Engineer: The target is the tRNA threonylcarbamoyladenosine biosynthesis protein TsaE from Sulfurihydrogenibium, and the binder is a nanobody.
Target sequence: MGRIIIKNLEELDKLTKEIAKNLKGNEIILLEGDLGAGKTTFTKYLLKNLGVDEDVTSPTFTVMNQYESPNFDIYHIDMYRVNDIDISDLIGNGLIIIEWPKIEIRCDDCKVIKIKIEPLEDDSRIFEINQ
Starting nanobody: EVQLQASGGGLVQAGGSLRLSCAASRSADGILEMGWYRQAPGKQRELVASISLLGFTTYPDSVKGRFAISRDNAENTVYLQMNSLKPEDTAVYYCNTEIVSSEEFWGQGTQVTVSS

Here is the predicted structure of the unmutated complex.
Amino acid sequence: MGRIIIKNLEELDKLTKEIAKNLKGNEIILLEGDLGAGKTTFTKYLLKNLGVDEDVTSPTFTVMNQYESPNFDIYHIDMYRVNDIDISDLIGNGLIIIEWPKIEIRCDDCKVIKIKIEPLEDDSRIFEINQ
Amino acid sequence: EVQLQASGGGLVQAGGSLRLSCAASRSADGILEMGWYRQAPGKQRELVASISLLGFTTYPDSVKGRFAISRDNAENTVYLQMNSLKPEDTAVYYCNTEIVSSEEFWGQGTQVTVSS
Repeated sequence: MGRIIIKNLEELDKLTKEIAKNLKGNEIILLEGDLGAGKTTFTKYLLKNLGVDEDVTSPTFTVMNQYESPNFDIYHIDMYRVNDIDISDLIGNGLIIIEWPKIEIRCDDCKVIKIKIEPLEDDSRIFEINQ
Repeated sequence: EVQLQASGGGLVQAGGSLRLSCAASRSADGILEMGWYRQAPGKQRELVASISLLGFTTYPDSVKGRFAISRDNAENTVYLQMNSLKPEDTAVYYCNTEIVSSEEFWGQGTQVTVSS
């Protein structure tokens, strides 16, 4: 719904803390942005603020990595190399984060959060967050 | 620098309704959480409603079911719909916001008076 300029990693940490504290473990986050825009970095900070205490790596080749947080499971998916994926068993059973979304997702009983990340001329990023 | 302008207060009979609005300056960026607090004479300021960037809302039991917060991110404006008002709701109502740098900003406040 709004556009937020994130100037540095401290502000990214604050943004991801704000997002994390209201997640209930049934949301789907769709991350859009070009290569190098910061999708995996955003995910690393978000998962850290959800209490994941392990290295978060890009699932570009594995397609999906799974993490445990204190409150719910987290599925980190990258559709860069695939055009389709069946996540029907995951919906409602954890937080799903999808980089490079190529499928339309409609969820009547969960929340879909669309985040577009655009780099600016310096190290800043514009985050557009819609639901 | 975020400037907050609150409006919509007034005098209302018990059982009535009021709608408060609070507009943040249009140049504001990085607004995360917006909320409404109230303070009655001799009492501590207390949360009435808050709404996150993602639309999640929080209410204390004293107003739950009677008050509804909403926000318009395009206009940087937060609203508080107050229904079934009670004399105990009489207070100055303040809007507030927090931005991504962790700074907080407060509006001037608007008086709500509920007569029996």
Residues are numbered sequentially along each chain. No laboratory binding data enter this discussion; the structures and the effects are all computed. The first variant is L32F/F56R, with one substitution in CDR1 and one in CDR2. What do the old residues do, and what happens?

Analyst: In the starting nanobody, Leu32 lies against the target's helical Lys14 and Glu18, and Phe56 rests on Asn22. The variant is predicted to bind far better, so it becomes the template. Phe32 now also reaches the target's Ile4 and Leu15, while Arg56 forms a salt bridge with Glu18, despite having Lys21 close by. Nearby, binder Asp29 gains a salt bridge with target Lys7. A broader aromatic ring and a charge opposite Glu18 probably both suit this surface, but the two changes arrive together, so neither can take the credit.

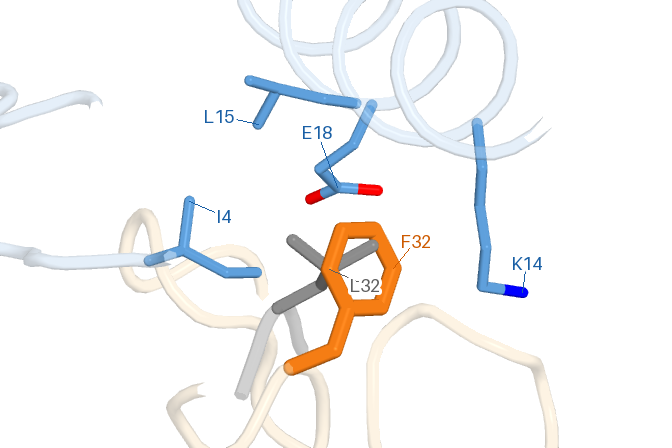
Close-up of L32F, with the old side chain in gray, the new one in orange and the target's Ile4, Lys14, Leu15 and Glu18 in blue. Throughout, dashed lines are the polar contacts of just the one model drawn; the discussion ignores those that don't recur across predictions.

Engineer: Next is R56S/S101D. It swaps the new arginine for a small polar residue and puts an acid in CDR3.

Analyst: Arg56 holds the salt bridge with Glu18 and lies along Lys21 and Asn22; Ser101 only grazes the target's Glu11. Predicted affinity falls sharply, and the template stays as it was. The model offers no reliable placement for this variant, so there are no new contacts to read. Serine cannot replace arginine's charge, and an aspartate near Glu11 would put like charges together. Either could contribute, and the pair cannot be separated.

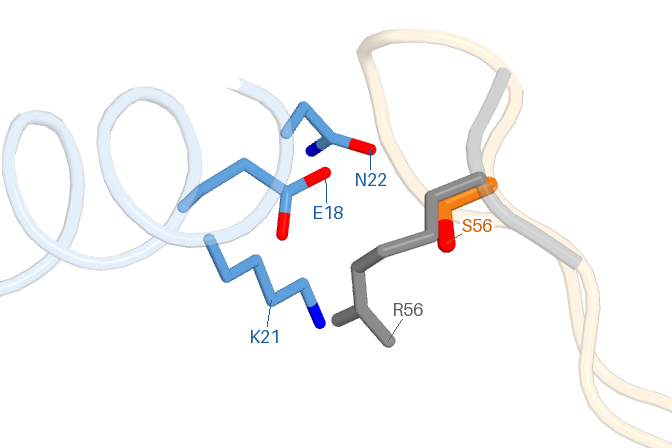
Close-up of R56S, with the target's Glu18, Lys21 and Asn22.

Engineer: Now L53A/L54P, two neighbors in CDR2. What does each leucine touch?

Analyst: Leu53 sits against Gly2 and Ile4 on a target strand. Leu54 lies among Glu18, Ile19, Asn22 and Ile129, and its backbone hydrogen-bonds to Gln131. The calculation strongly disfavors the variant, and the template is kept. Again the predicted pose is too uncertain to interpret. Alanine offers much less greasy surface than leucine, and proline has no backbone N-H to give to a hydrogen bond, so both changes are plausible culprits.

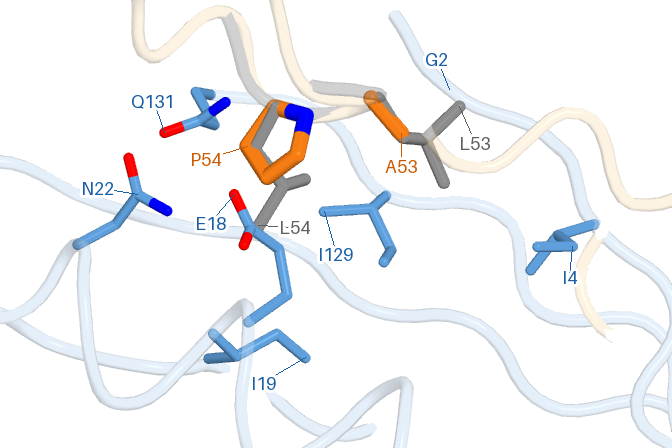
Close-up of L53A and L54P laid onto the earlier design's pose, with the target's Gly2, Ile4, Glu18, Ile19, Asn22, Ile129 and Gln131.

Engineer: S52T/L53I is a gentler pair in the same loop: each new residue resembles the old one.

Analyst: Ser52 hydrogen-bonds to Glu18, and Leu53 covers Gly2 and Ile4. The variant is predicted to bind better and becomes the new template. Thr52 keeps the hydrogen bond, and Ile53 keeps the same neighbors, so the contact list does not explain the gain. Both side chains are branched close to the backbone, which may suit this spot, but that is a guess, and the credit stays shared.

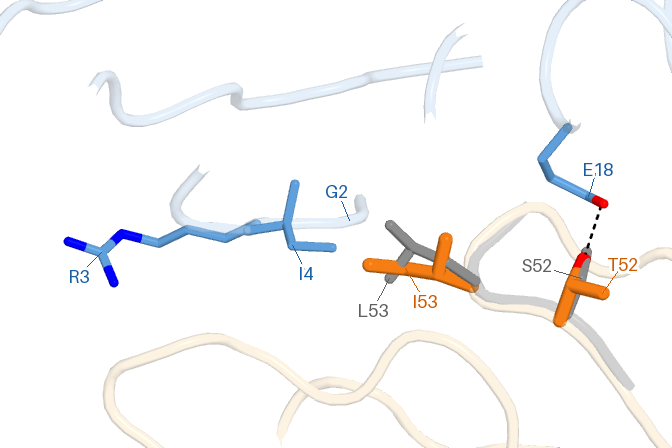
Close-up of S52T and L53I, with the target's Gly2, Arg3, Ile4 and Glu18.

Engineer: A28F/D29I makes CDR1 greasier. What is there beforehand?

Analyst: Ala28 just brushes Ile5. Asp29 does more: its backbone pairs with that of Ile5, and its side chain forms a salt bridge with Lys7. Predicted affinity decreases, and the template does not change. Phe28 finds only a slight touch with Arg3. Ile29 rests on Arg3 but loses both the backbone pairing and the salt bridge, and binder Phe32 lets go of Ile4 and Leu15. Losing the acid's charge beside basic residues is a likely cause, though A28F may share the blame.

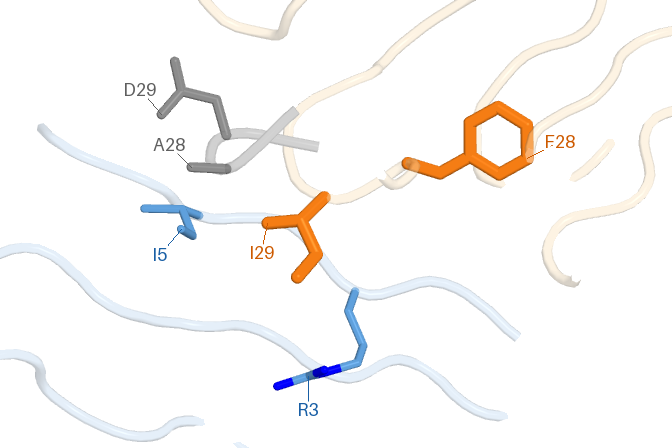
Close-up of A28F and D29I, with the old binder laid onto the new pose and the target's Arg3 and Ile5 shown.

Engineer: Then F32P/S101L, which touches CDR1 and CDR3.

Analyst: Phe32 spans Ile4, Lys14, Leu15 and Glu18, while Ser101 skims Glu11. This variant is predicted to bind far worse, so it is dropped. No dependable pose comes out of the model. Proline lacks the aromatic ring that covers those target residues, which probably hurts, but the contribution of Leu101 is unknown.

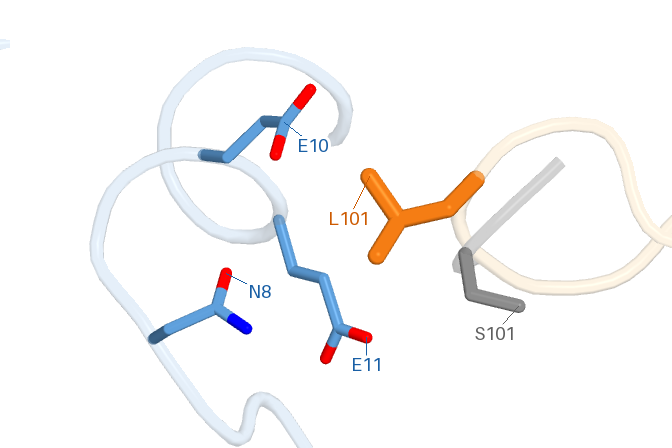
Close-up of S101L laid onto the earlier design's pose, with the target's Asn8, Glu10 and Glu11.

Engineer: What about G30Y/L54F, with an aromatic ring in CDR1 and another in CDR2?

Analyst: Gly30 lightly meets Arg3 and Ile4; Leu54 has its nonpolar surroundings and the backbone hydrogen bond to Gln131. The calculation disfavors the variant by a wide margin, and the template stands. Tyr30 rests on Ile5. Phe54 still meets Glu18, Ile19 and Ile129 and adds Leu15, but it loses Asn22 and the hydrogen bond to Gln131, and Asp29 loses its salt bridge with Lys7. The larger ring at position 54 may fit poorly, though Tyr30 could equally be responsible.

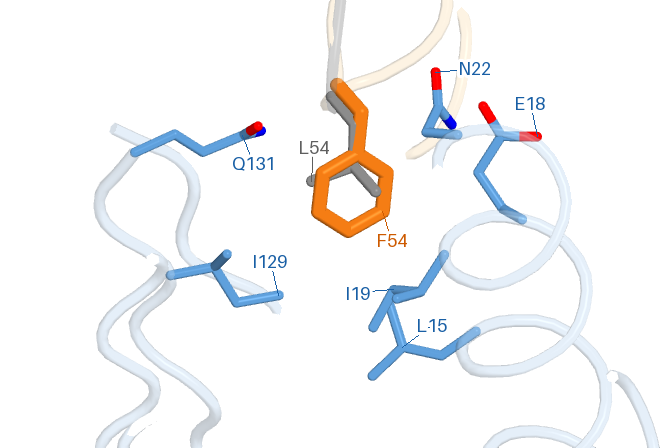
Close-up of L54F, with the target's Leu15, Glu18, Ile19, Asn22, Ile129 and Gln131.

Engineer: S101A is a single change, removing one hydroxyl from CDR3.

Analyst: Ser101 has only marginal contact with Glu11. Even so, the substitution is predicted to weaken binding, and it is not adopted. Ala101 grazes Glu11 just as the serine does. Elsewhere, the hydrogen bond from the framework residue Asn73 to the backbone of target Met1 disappears. That may matter, but nothing at position 101 itself accounts for the drop.

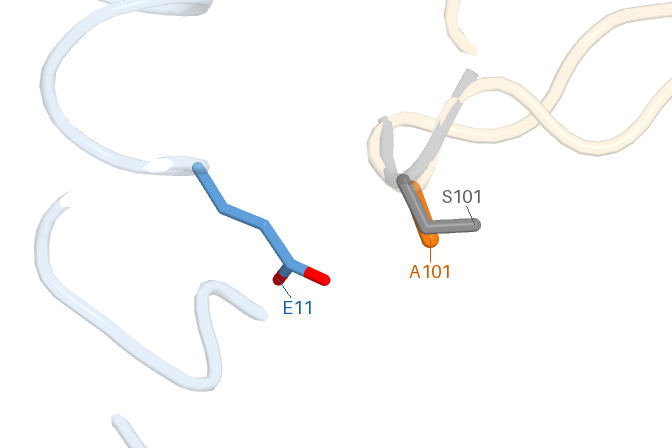
Close-up of S101A, with the target's Glu11.

Engineer: D29I/L54W brings isoleucine back to position 29 and tries the largest aromatic at position 54.

Analyst: Asp29 supplies the backbone pairing with Ile5 and the salt bridge with Lys7, and Leu54 fills its usual place. Predicted affinity falls by a large amount, leaving the template unchanged. Trp54 actually gains contacts, reaching Ile113 and adding a side-chain hydrogen bond to Gln131. Ile29 touches Arg3, Ile4 and Ile5 but has no charge for Lys7. Loss of that salt bridge is a reasonable suspect, and the extra reach of tryptophan evidently doesn't make up for the damage. The calculation cannot split the two effects.

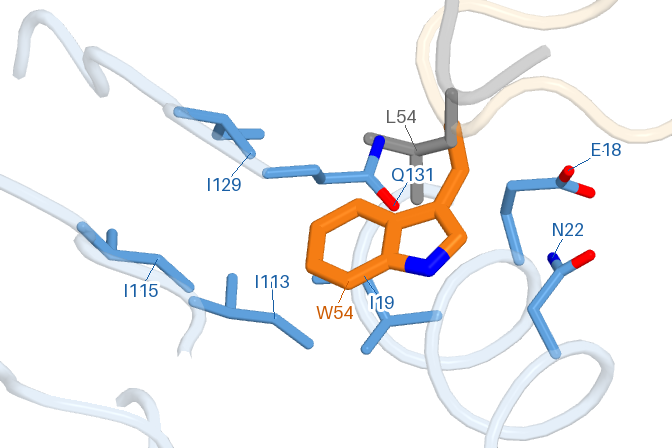
Close-up of L54W, with the target's Glu18, Ile19, Asn22, Ile113, Ile115, Ile129 and Gln131.

Engineer: L54V, alone, trims the same side chain instead.

Analyst: Leu54 touches Glu18, Ile19, Asn22 and Ile129. With valine, the variant is predicted to bind worse, and leucine stays in the template. Val54 keeps Glu18, Asn22 and the backbone hydrogen bond to Gln131, and its backbone also bonds to Asn22, but it no longer reaches Ile19 or Ile129. The shorter side chain probably leaves that greasy patch poorly covered. The Asn73 bond to Met1 is lost too.

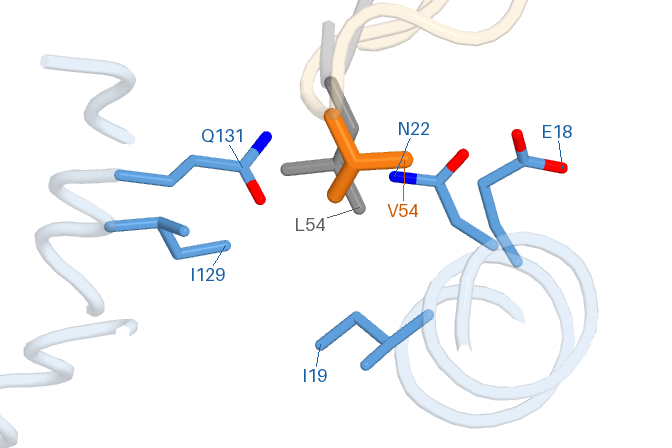
Close-up of L54V, with the target's Glu18, Ile19, Asn22, Ile129 and Gln131.

Engineer: L54I/R56P keeps the size at position 54 but takes the charge from position 56.

Analyst: Leu54 is as before, and Arg56 pairs with Glu18 while lying along Lys21. The prediction is much weaker binding, so neither change is kept. Ile54 retains every neighbor of the leucine, including the bond to Gln131. Pro56 merely rests on Asn22, and the salt bridge is gone. The missing charge is the more visible loss, although isoleucine's different shape cannot be cleared.

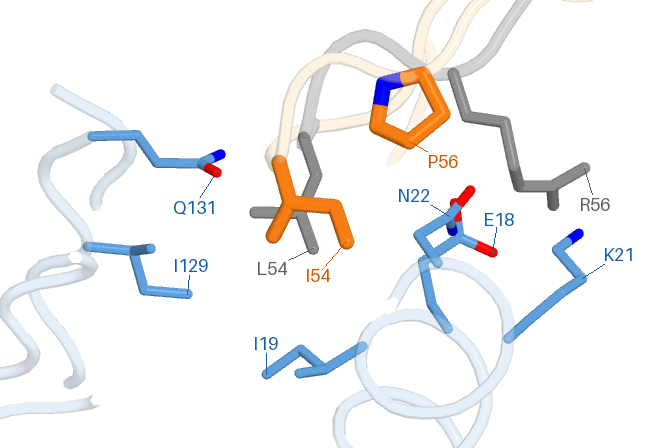
Close-up of L54I and R56P, with the target's Glu18, Ile19, Lys21, Asn22, Ile129 and Gln131.

Engineer: D29Y/F32N changes both main CDR1 contacts at once.

Analyst: Asp29 has its pairing with Ile5 and its salt bridge with Lys7; Phe32 covers Ile4, Lys14, Leu15 and Glu18. The variant is strongly disfavored by the calculation, and the template remains. The model cannot place it with any confidence. It gives up an acid near a lysine and an aromatic ring over a partly nonpolar surface, and either loss could plausibly be costly.

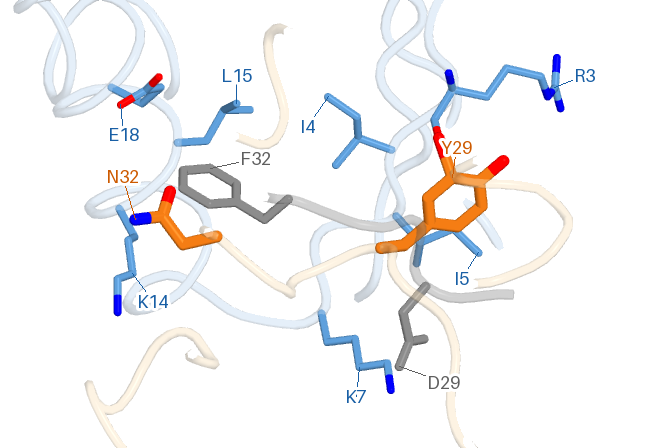
Close-up of D29Y and F32N, with the target's Arg3, Ile4, Ile5, Lys7, Lys14, Leu15 and Glu18.

Engineer: L54D on its own puts a charge at position 54.

Analyst: The leucine there sits beside Ile19 and Ile129, with Glu18 close by. Binding is predicted to weaken greatly, and the substitution is rejected. No trustworthy pose is available. The likely reason is simple: aspartate's charge is poorly matched to isoleucines and repelled by a glutamate.

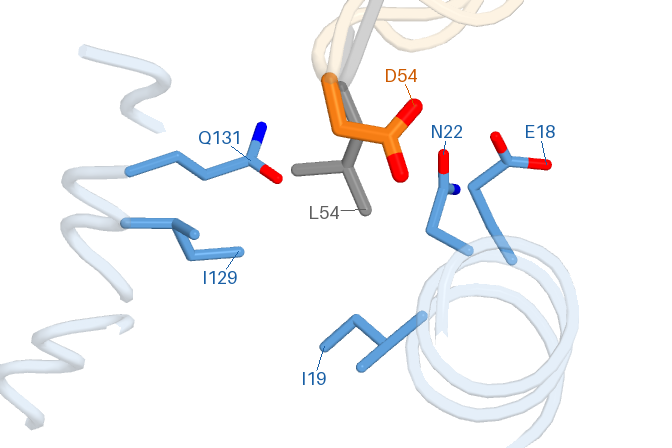
Close-up of L54D laid onto the earlier design's pose, with the target's Glu18, Ile19, Asn22, Ile129 and Gln131.

Engineer: G30R, also alone, puts a long basic side chain in CDR1, where Lys7 is not far off.

Analyst: Gly30 makes only slight contact with Arg3 and Ile4. Predicted affinity rises, and G30R enters the template. Arg30 forms a salt bridge with the target's Glu11, and its side chain hydrogen-bonds to the backbone of Ile5. It does sit near Lys7, a like charge, and Asp29 switches its salt bridge from Lys7 to Arg3. The new links probably outweigh that repulsion and the loss of Phe32's contact with Leu15.

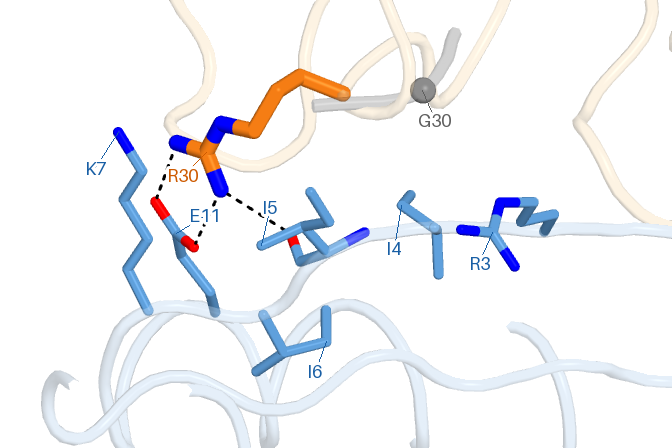
Close-up of G30R, with the target's Arg3, Ile4, Ile5, Ile6, Lys7 and Glu11.

Engineer: I53D now tests a charge at position 53, by itself.

Analyst: Ile53 lies against Gly2 and Ile4. The change is predicted to weaken binding severely, so isoleucine stays. The model gives no pose worth reading. A charged side chain facing a nonpolar strand is the probable problem.

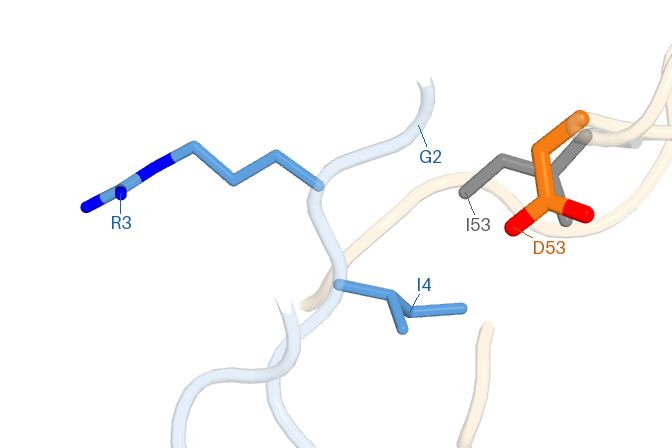
Close-up of I53D laid onto the earlier design's pose, with the target's Gly2, Arg3 and Ile4.

Engineer: And L54Y/S102N, in CDR2 and CDR3?

Analyst: Leu54 touches Glu18, Ile19 and Ile129 and keeps its backbone bond to Gln131; Ser102 hydrogen-bonds to Lys14. The pair is predicted to bind worse, and the template is retained. Tyr54 keeps the backbone bond and gains Asn22 and Gln131 but leaves Glu18, while Asn102 still bonds to Lys14. These contacts don't explain the drop, and the two changes cannot be told apart.

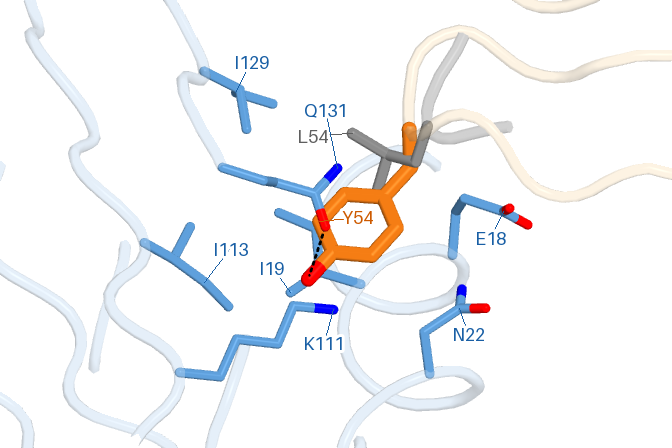
Close-up of L54Y, with the target's Glu18, Ile19, Asn22, Lys111, Ile113, Ile129 and Gln131.

Engineer: Which design is the overall best, then?

Analyst: It is the template set by G30R, which also carries L32F, S52T, L53I and F56R. It is predicted to bind far better than the starting nanobody.
Final design: EVQLQASGGGLVQAGGSLRLSCAASRSADRIFEMGWYRQAPGKQRELVASITILGRTTYPDSVKGRFAISRDNAENTVYLQMNSLKPEDTAVYYCNTEIVSSEEFWGQGTQVTVSS

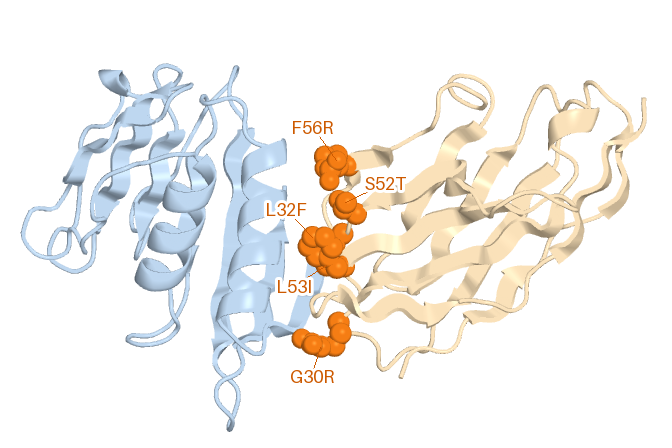
The whole final complex, with the target in pale blue, the binder in pale orange and the side chains that differ from the start as orange spheres.

Engineer: What does this target want from a binder?

Analyst: The predictions favor a greasy center ringed by matched charges. At position 54, leucine is preferred: valine and aspartate each lose on their own, and the other replacements lose in company. Position 53 wants a nonpolar side chain against Gly2 and Ile4, and an acid there is strongly disfavored. Position 32 appears to favor phenylalanine, although that rests on paired changes.

Around this center, Arg30 answers Glu11, and its predicted benefit is isolated. Arg56 answers Glu18, and Asp29 answers Arg3 or Lys7; variants lacking either charge are predicted to do worse, but always alongside another substitution. Thr52 keeps a hydrogen bond to Glu18. In CDR3, Glu98 pairs with Lys14, Val100 covers Ile4 and Ile6, and Ser102 bonds to Lys14; the first two are never varied. Ser101 is best left alone, for reasons the contacts don't show.

What the predictions advise against is a charge facing the isoleucines, the loss of a paired charge, and the assumption that a bigger side chain with more contacts must raise predicted affinity.